A histidine near the end of a helix stood out on this site of a DUF6957 domain-containing protein from Pseudomonas, offering a binder both a ring to lean against and nitrogens for hydrogen bonding.

Target sequence: MYCQRLFEWNSKKSKQPTSSSPPLESHALDLEKTQEALIHIAQTRFPNKGFCIVQQWTIVRGIASDADLTKIHVHGHLSLFVFAEKVILDSRGRFDYGNWVRSAMAISFQDGFLFETKNTVYVLAGDGDEKSASLAAILSLYQ

Starting nanobody: QVQLVESGGGLVQPGRSLRLSCAASGYTSDFFVMAWYRQAPGKQRELVASILKLGGTDYADSVKGRFTISRDNGKNTVYLQMNSLKPEDTAVYYCNVLDPDYWGQGTQVTVSS

In silico complex, binder last:
Amino acid sequence: MYCQRLFEWNSKKSKQPTSSSPPLESHALDLEKTQEALIHIAQTRFPNKGFCIVQQWTIVRGIASDADLTKIHVHGHLSLFVFAEKVILDSRGRFDYGNWVRSAMAISFQDGFLFETKNTVYVLAGDGDEKSASLAAILSLYQ
Amino acid sequence: QVQLVESGGGLVQPGRSLRLSCAASGYTSDFFVMAWYRQAPGKQRELVASILKLGGTDYADSVKGRFTISRDNGKNTVYLQMNSLKPEDTAVYYCNVLDPDYWGQGTQVTVSS
Repeated sequence: MYCQRLFEWNSKKSKQPTSSSPPLESHALDLEKTQEALIHIAQTRFPNKGFCIVQQWTIVRGIASDADLTKIHVHGHLSLFVFAEKVILDSRGRFDYGNWVRSAMAISFQDGFLFETKNTVYVLAGDGDEKSASLAAILSLYQ
Repeated sequence: QVQLVESGGGLVQPGRSLRLSCAASGYTSDFFVMAWYRQAPGKQRELVASILKLGGTDYADSVKGRFTISRDNGKNTVYLQMNSLKPEDTAVYYCNVLDPDYWGQGTQVTVSS
């Protein structure tokens, strides 16, 4: 059973300027029944992977040397992480409502809201932020 | 589902060495990033060292040159070699993997004369 306020959030946040590449944009679906739609999308697009719907999220681009970025990409990863202050629903019961989460390194990021790691697709609801940080700083971002 | 088991802590005199190990037990995924953290009494947990599957490493300034992180990818095990231990290294040491963000129970390291 899902809380009604989870479907009705709204949403302008300031974008963070970055150099060189366009910022990742939040395109979370803004539907009256957004949670049901997000569940359906995650299950359809990633039928063999657990999903975690989150709010108050930040995409963090991991800054690394060119050599390390090449190794990351060769091993099928993007140097991207997501932090979220509020879990809405985790399909595998690993997190309770309202927990915060730090993801593993991404293997894909689709449509601006489907953040895939090896074990989880994080479904980014509402607006969020983008930042860059070193990999050490990302691992040090702890509540 | 995933269990992280730290071992190798103990009480040692300053200047001595310890080697910590952390192995996944039960079902485990192949983890791209593994890390060691520590928490001293009354302080926040801090990152000590991290290692990528590829061997890229990073260290806190306070341990550089004294600690070495390594991993055995075949065993999903991460190690921390701690040389030239100081009383300020006294802490509970935790290994960590991501997705989810999971922590072991920790192993106590005490450096005291």

Residues are numbered sequentially along each chain, not by an antibody scheme. All structures and outcomes here were predicted by a model, and none was checked in the laboratory.

That histidine, target H75, initially met the binder's F32 in CDR1 and L54 in CDR2. Binder V33, Y37 and L47 gathered around target L139 on another helix, while CDR3 made polar contacts around target R102 and N119. Each candidate was built from and compared with the reference, the best design up to that point.

## Candidate 1: neighbors in CDR3

With L98→E/D99→V, the design ranked far worse. Binder L98 had rested against target R102 and A104, while binder D99 hydrogen-bonded to target T117, N119, T120 and Y122. Valine's side chain cannot form such bonds, and glutamate put a charge where leucine had packed. Either could have hurt, but the model found no reliable pose to inspect.

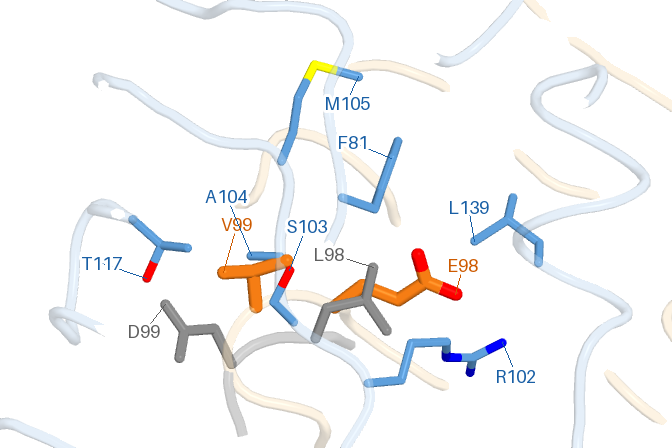
L98→E/D99→V overlaid on the reference pose, with old side chains gray, new ones orange, and target residues including R102, A104 and T117 blue. Dashes in these pictures mark polar contacts in a single prediction; a bond that most other predictions lack is treated as absent in the text.

## Candidate 2: histidine and tryptophan

F32→H/D101→W was predicted to diminish binding sharply. Binder F32 had nestled among target I72, H75, H77 and M105, and binder D101 had formed a salt bridge with target R102. Histidine made the first position more polar, and tryptophan removed the charge from the second. With the new placement uncertain, both remained plausible causes.

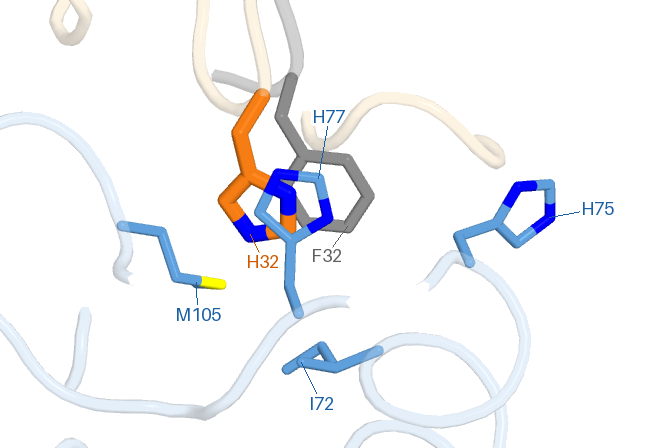
F32→H on the reference pose, among target I72, H75, H77 and M105.

## Candidate 3: positions 29 and 100

The modelled interface deteriorated greatly after S29→T/P100→V. Binder S29 had only grazed target K118 and N119, whereas binder P100 lay against target R94 and F95. Proline restricts the backbone, so replacing it may have loosened CDR3, although no dependable structure emerged and the threonine could also have contributed.

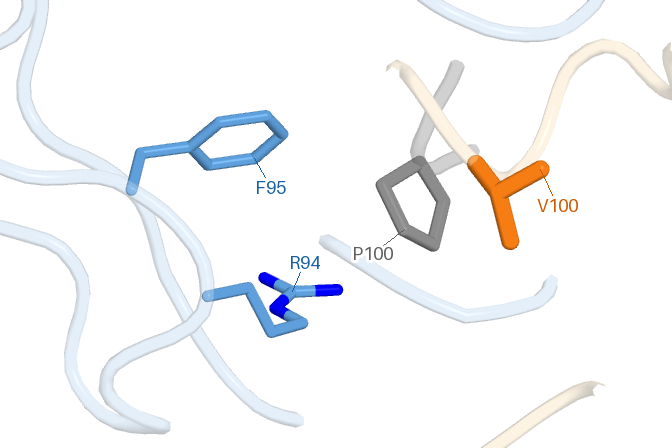
P100→V beside target R94 and F95, in the reference pose.

## Candidate 4: lysine and serine

By the model, F32→K/L54→S was much less likely to bind. Both original side chains had touched target H75, with binder L54 also reaching target K71. The candidate had no convincing pose, perhaps because it gave up hydrophobic cover on this helix while bringing a positive charge near a target lysine.

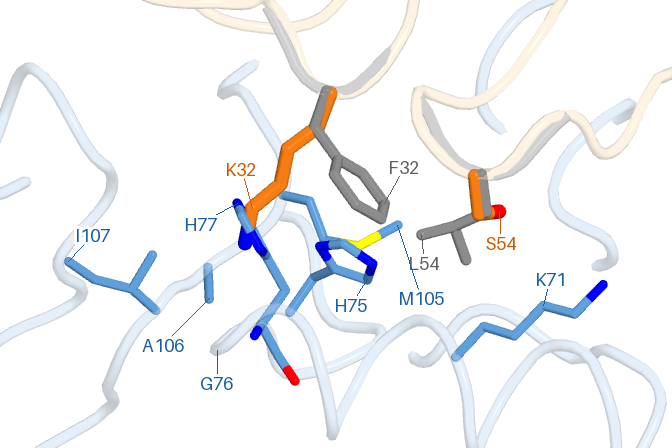
F32→K/L54→S superimposed on the reference, near target K71, H75, H77 and M105.

## Candidate 5: asparagine and tyrosine

F32→N/D101→Y ranked far below the reference. Asparagine offered little nonpolar surface for target I72 and M105, and tyrosine could not reproduce the salt bridge to target R102. As in candidate 2, the binder could not be placed reliably, and the effects of the two positions could not be separated.

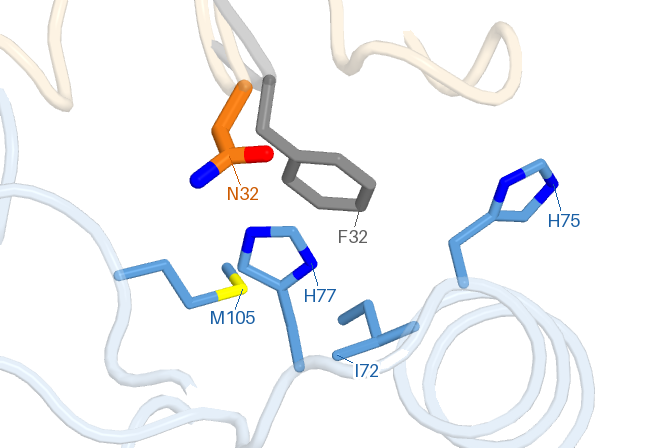
F32→N in the reference pose, facing target I72, H75, H77 and M105.

## Candidate 6: positions 54 and 99

The pair L54→Y/D99→R was expected to hurt binding badly. Tyrosine added bulk where leucine had met target K71 and H75. Arginine replaced a short, negative hydrogen-bond acceptor with a long, positive donor, probably a poor match for a region containing target R94 and R102. No trustworthy pose was available to check this.

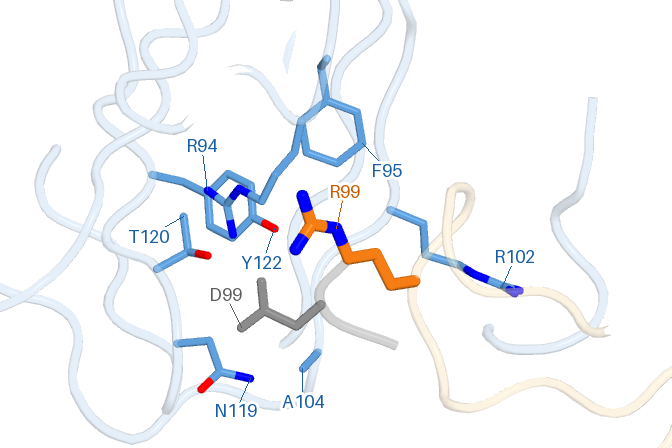
D99→R laid onto the reference, near target R94, R102, N119 and Y122.

## Candidate 7: tryptophan and isoleucine

A far worse ranking followed L98→W/D99→I. Tryptophan may have been too large for leucine's place beside target R102 and A104, while isoleucine could not accept hydrogen bonds from the hydroxyls of target T117, T120 and Y122. The new contacts were unresolved.

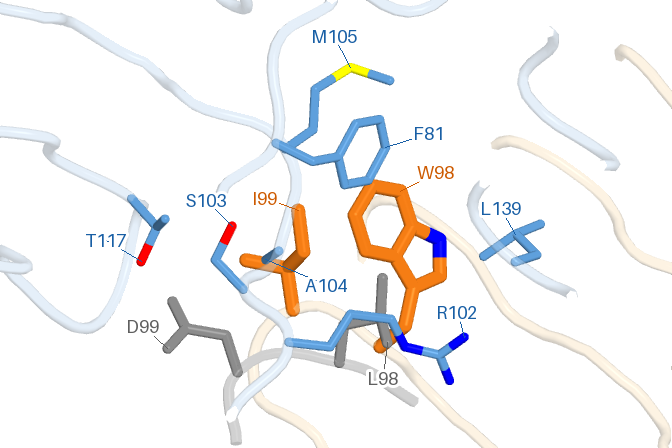
L98→W/D99→I on the reference pose, with target F81, R102, A104 and T117.

## Candidate 8: a pair in CDR2

S50→N/L52→V made binding much less likely in the model. Binder S50 and L52 had merely brushed target L139 and L135, respectively, and the candidate yielded no clear pose. Such light contacts did not explain so large a decline.

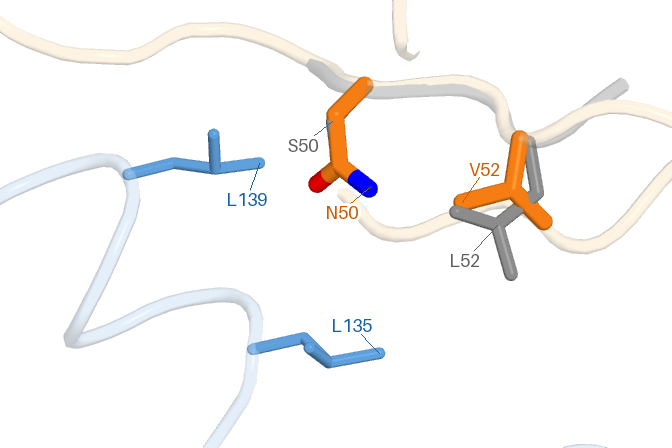
S50→N/L52→V overlaid on the reference beside target L135 and L139.

## Candidate 9: arginine and phenylalanine

The design carrying L52→R/N96→F ranked worse. Binder L52 had been at the fringe of target L135, and binder N96 at that of target R102. Both replacements needed more room, but without a credible pose the cause stayed open.

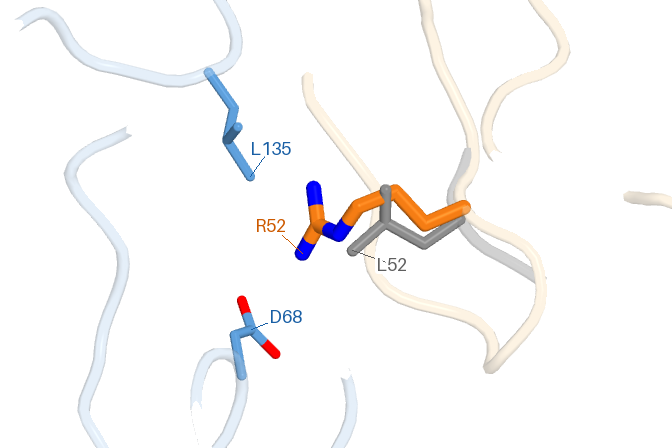
L52→R near target D68 and L135, in the reference pose.

## Candidate 10: two phenylalanines

V33→F/L52→F caused the modelled interface to deteriorate severely. Binder V33 had sat against target L139, with binder L52 just reaching target L135. Although these leucines are natural partners for hydrophobic groups, two rigid rings may have crowded them. The model settled on no firm arrangement.

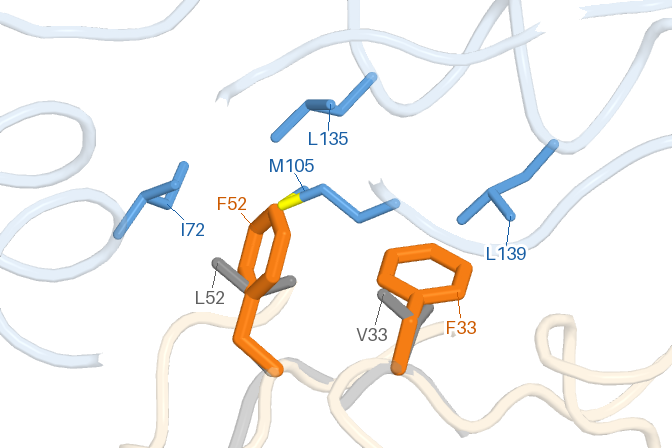
V33→F/L52→F on the reference pose, with target I72, M105, L135 and L139.

## Candidate 11: tyrosine and leucine

Predicted binding diminished steeply with F32→Y/D99→L. Tyrosine added a hydroxyl to the ring beside target H77 and M105, and leucine removed the carboxylate that had bonded to the target around T117 and N119. Either might account for the lack of a well-defined pose. The starting nanobody was still the reference.

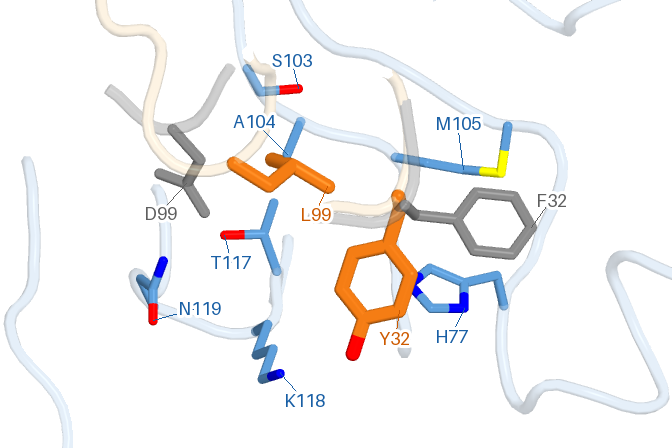
F32→Y/D99→L superimposed on the reference, near target H77, M105, T117 and N119.

## Candidate 12: methionine and glycine

With S50→M/L54→G, the modelled interface improved. Where serine had scarcely reached target L139, binder M50 lay against both L135 and L139 of the target. Binder G54 kept only a trace of leucine's contact with target K71 and H75.

Elsewhere, binder D58 gained packing against target A136 and a hydrogen bond to its backbone, and binder D99 exchanged a bond to target T120 for one to N119. Binder V33 lost its contact with target L139, and binder Y37 its bond to target R102. Methionine's flexible, nonpolar chain plausibly suited the two leucines, though glycine may also have let CDR2 settle differently. Both substitutions entered the reference.

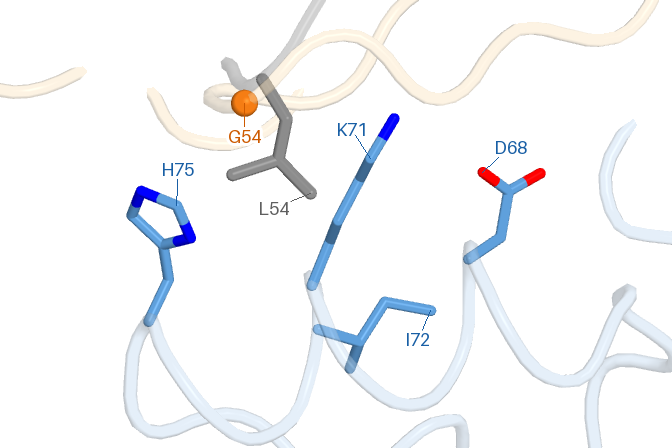
L54→G beside target D68, K71, I72 and H75.

## Candidate 13: isoleucine and aspartate

F32→I/G54→D was predicted to boost binding. Binder I32 kept phenylalanine's partners, target I72, H75, H77 and M105, while binder D54 formed a hydrogen bond to target H75, which glycine had hardly touched.

The pose also shifted. Binder L52 now pressed against target D68 and L135, and the backbone of binder G56 bonded to that same aspartate. Binder D58 and D99 lost their bonds to the backbones of target A136 and K118, respectively. A carboxylate is a good partner for histidine, and the smaller isoleucine may have permitted the shift, but neither was tried alone. Both were carried forward.

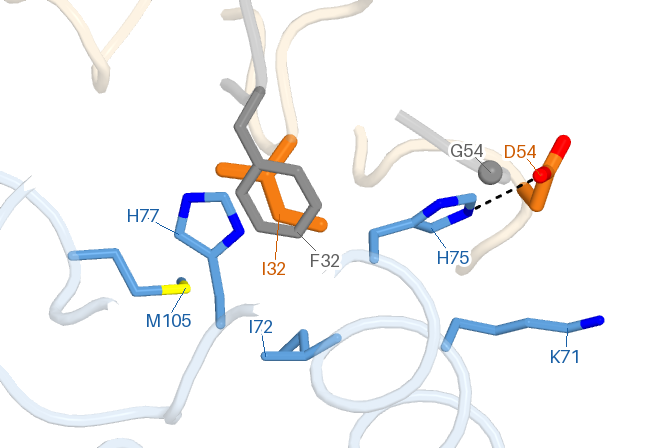
F32→I/G54→D among target K71, I72, H75, H77 and M105.

## Candidate 14: phenylalanine and glutamate

Against the new reference, I32→F/G56→E ranked far worse. Binder G56 had bonded through its backbone to target D68, so glutamate may have brought like charges together or strained the turn. Phenylalanine had fitted beside target I72 and M105 earlier, but might not have suited the shifted pose. The candidate's placement was too uncertain to tell.

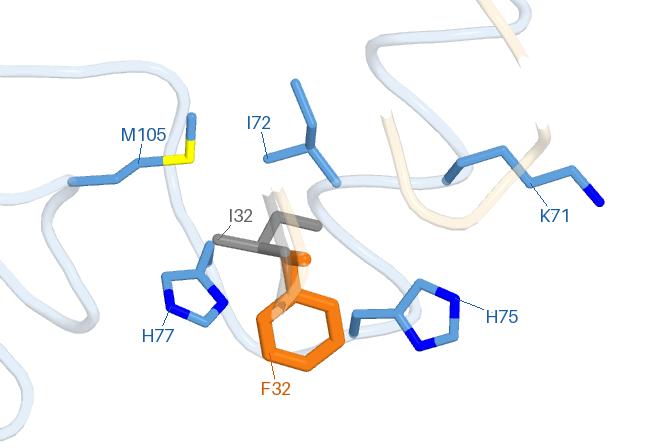
I32→F on the reference pose, near target I72, H75, H77 and M105.

## Candidate 15: aspartate and tryptophan

S29→D/L98→W was expected to hurt binding greatly. Binder S29 had only skimmed target K118, while binder L98 by now rested against target F81 and L139. Crowding by tryptophan would fit both this result and candidate 7, although each included a second substitution and neither gave a reliable pose. The reference was retained.

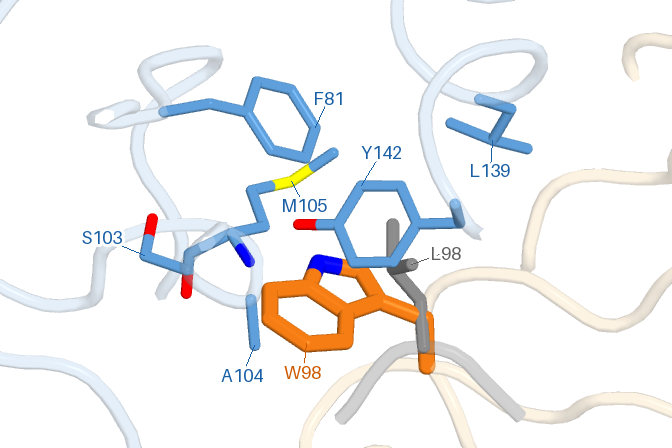
L98→W overlaid on the reference, near target F81, M105, L139 and Y142.

## The resulting design and the site's preferences

Candidate 13 was the best overall, differing from the start by F32→I/S50→M/L54→D. It ranked far better than the starting nanobody, and its interface was predicted with moderate confidence.

Final sequence: QVQLVESGGGLVQPGRSLRLSCAASGYTSDFIVMAWYRQAPGKQRELVAMILKDGGTDYADSVKGRFTISRDNGKNTVYLQMNSLKPEDTAVYYCNVLDPDYWGQGTQVTVSS

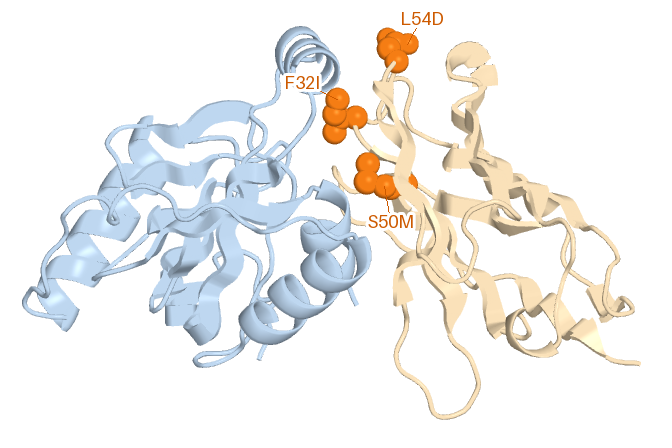
The whole final complex, with the target pale blue, the binder pale orange and the side chains of F32→I/S50→M/L54→D as orange spheres.

The predictions favored medium-sized aliphatic side chains on two patches. Binder I32 covered target I72, H75, H77 and M105, while binder L47, M50, L52 and L98 surrounded the target helix bearing L135, A136 and L139. Framework Y37 of the binder added a ring against target L139 and Y142 and a hydrogen bond to the L139 backbone. In CDR2, the favored design offered an acceptor, D54, to target H75, and kept a glycine at position 56, its backbone bonded to target D68.

The model disfavored candidates with polar or charged residues at binder position 32, larger aromatics at 33, 52 or 98, or glutamate at 56. Replacing binder D99, P100 or D101 also always accompanied a large decline, although these were not among the final design's main contacts. Because every substitution came with a partner, these cautions apply most firmly to the pairs that were tried.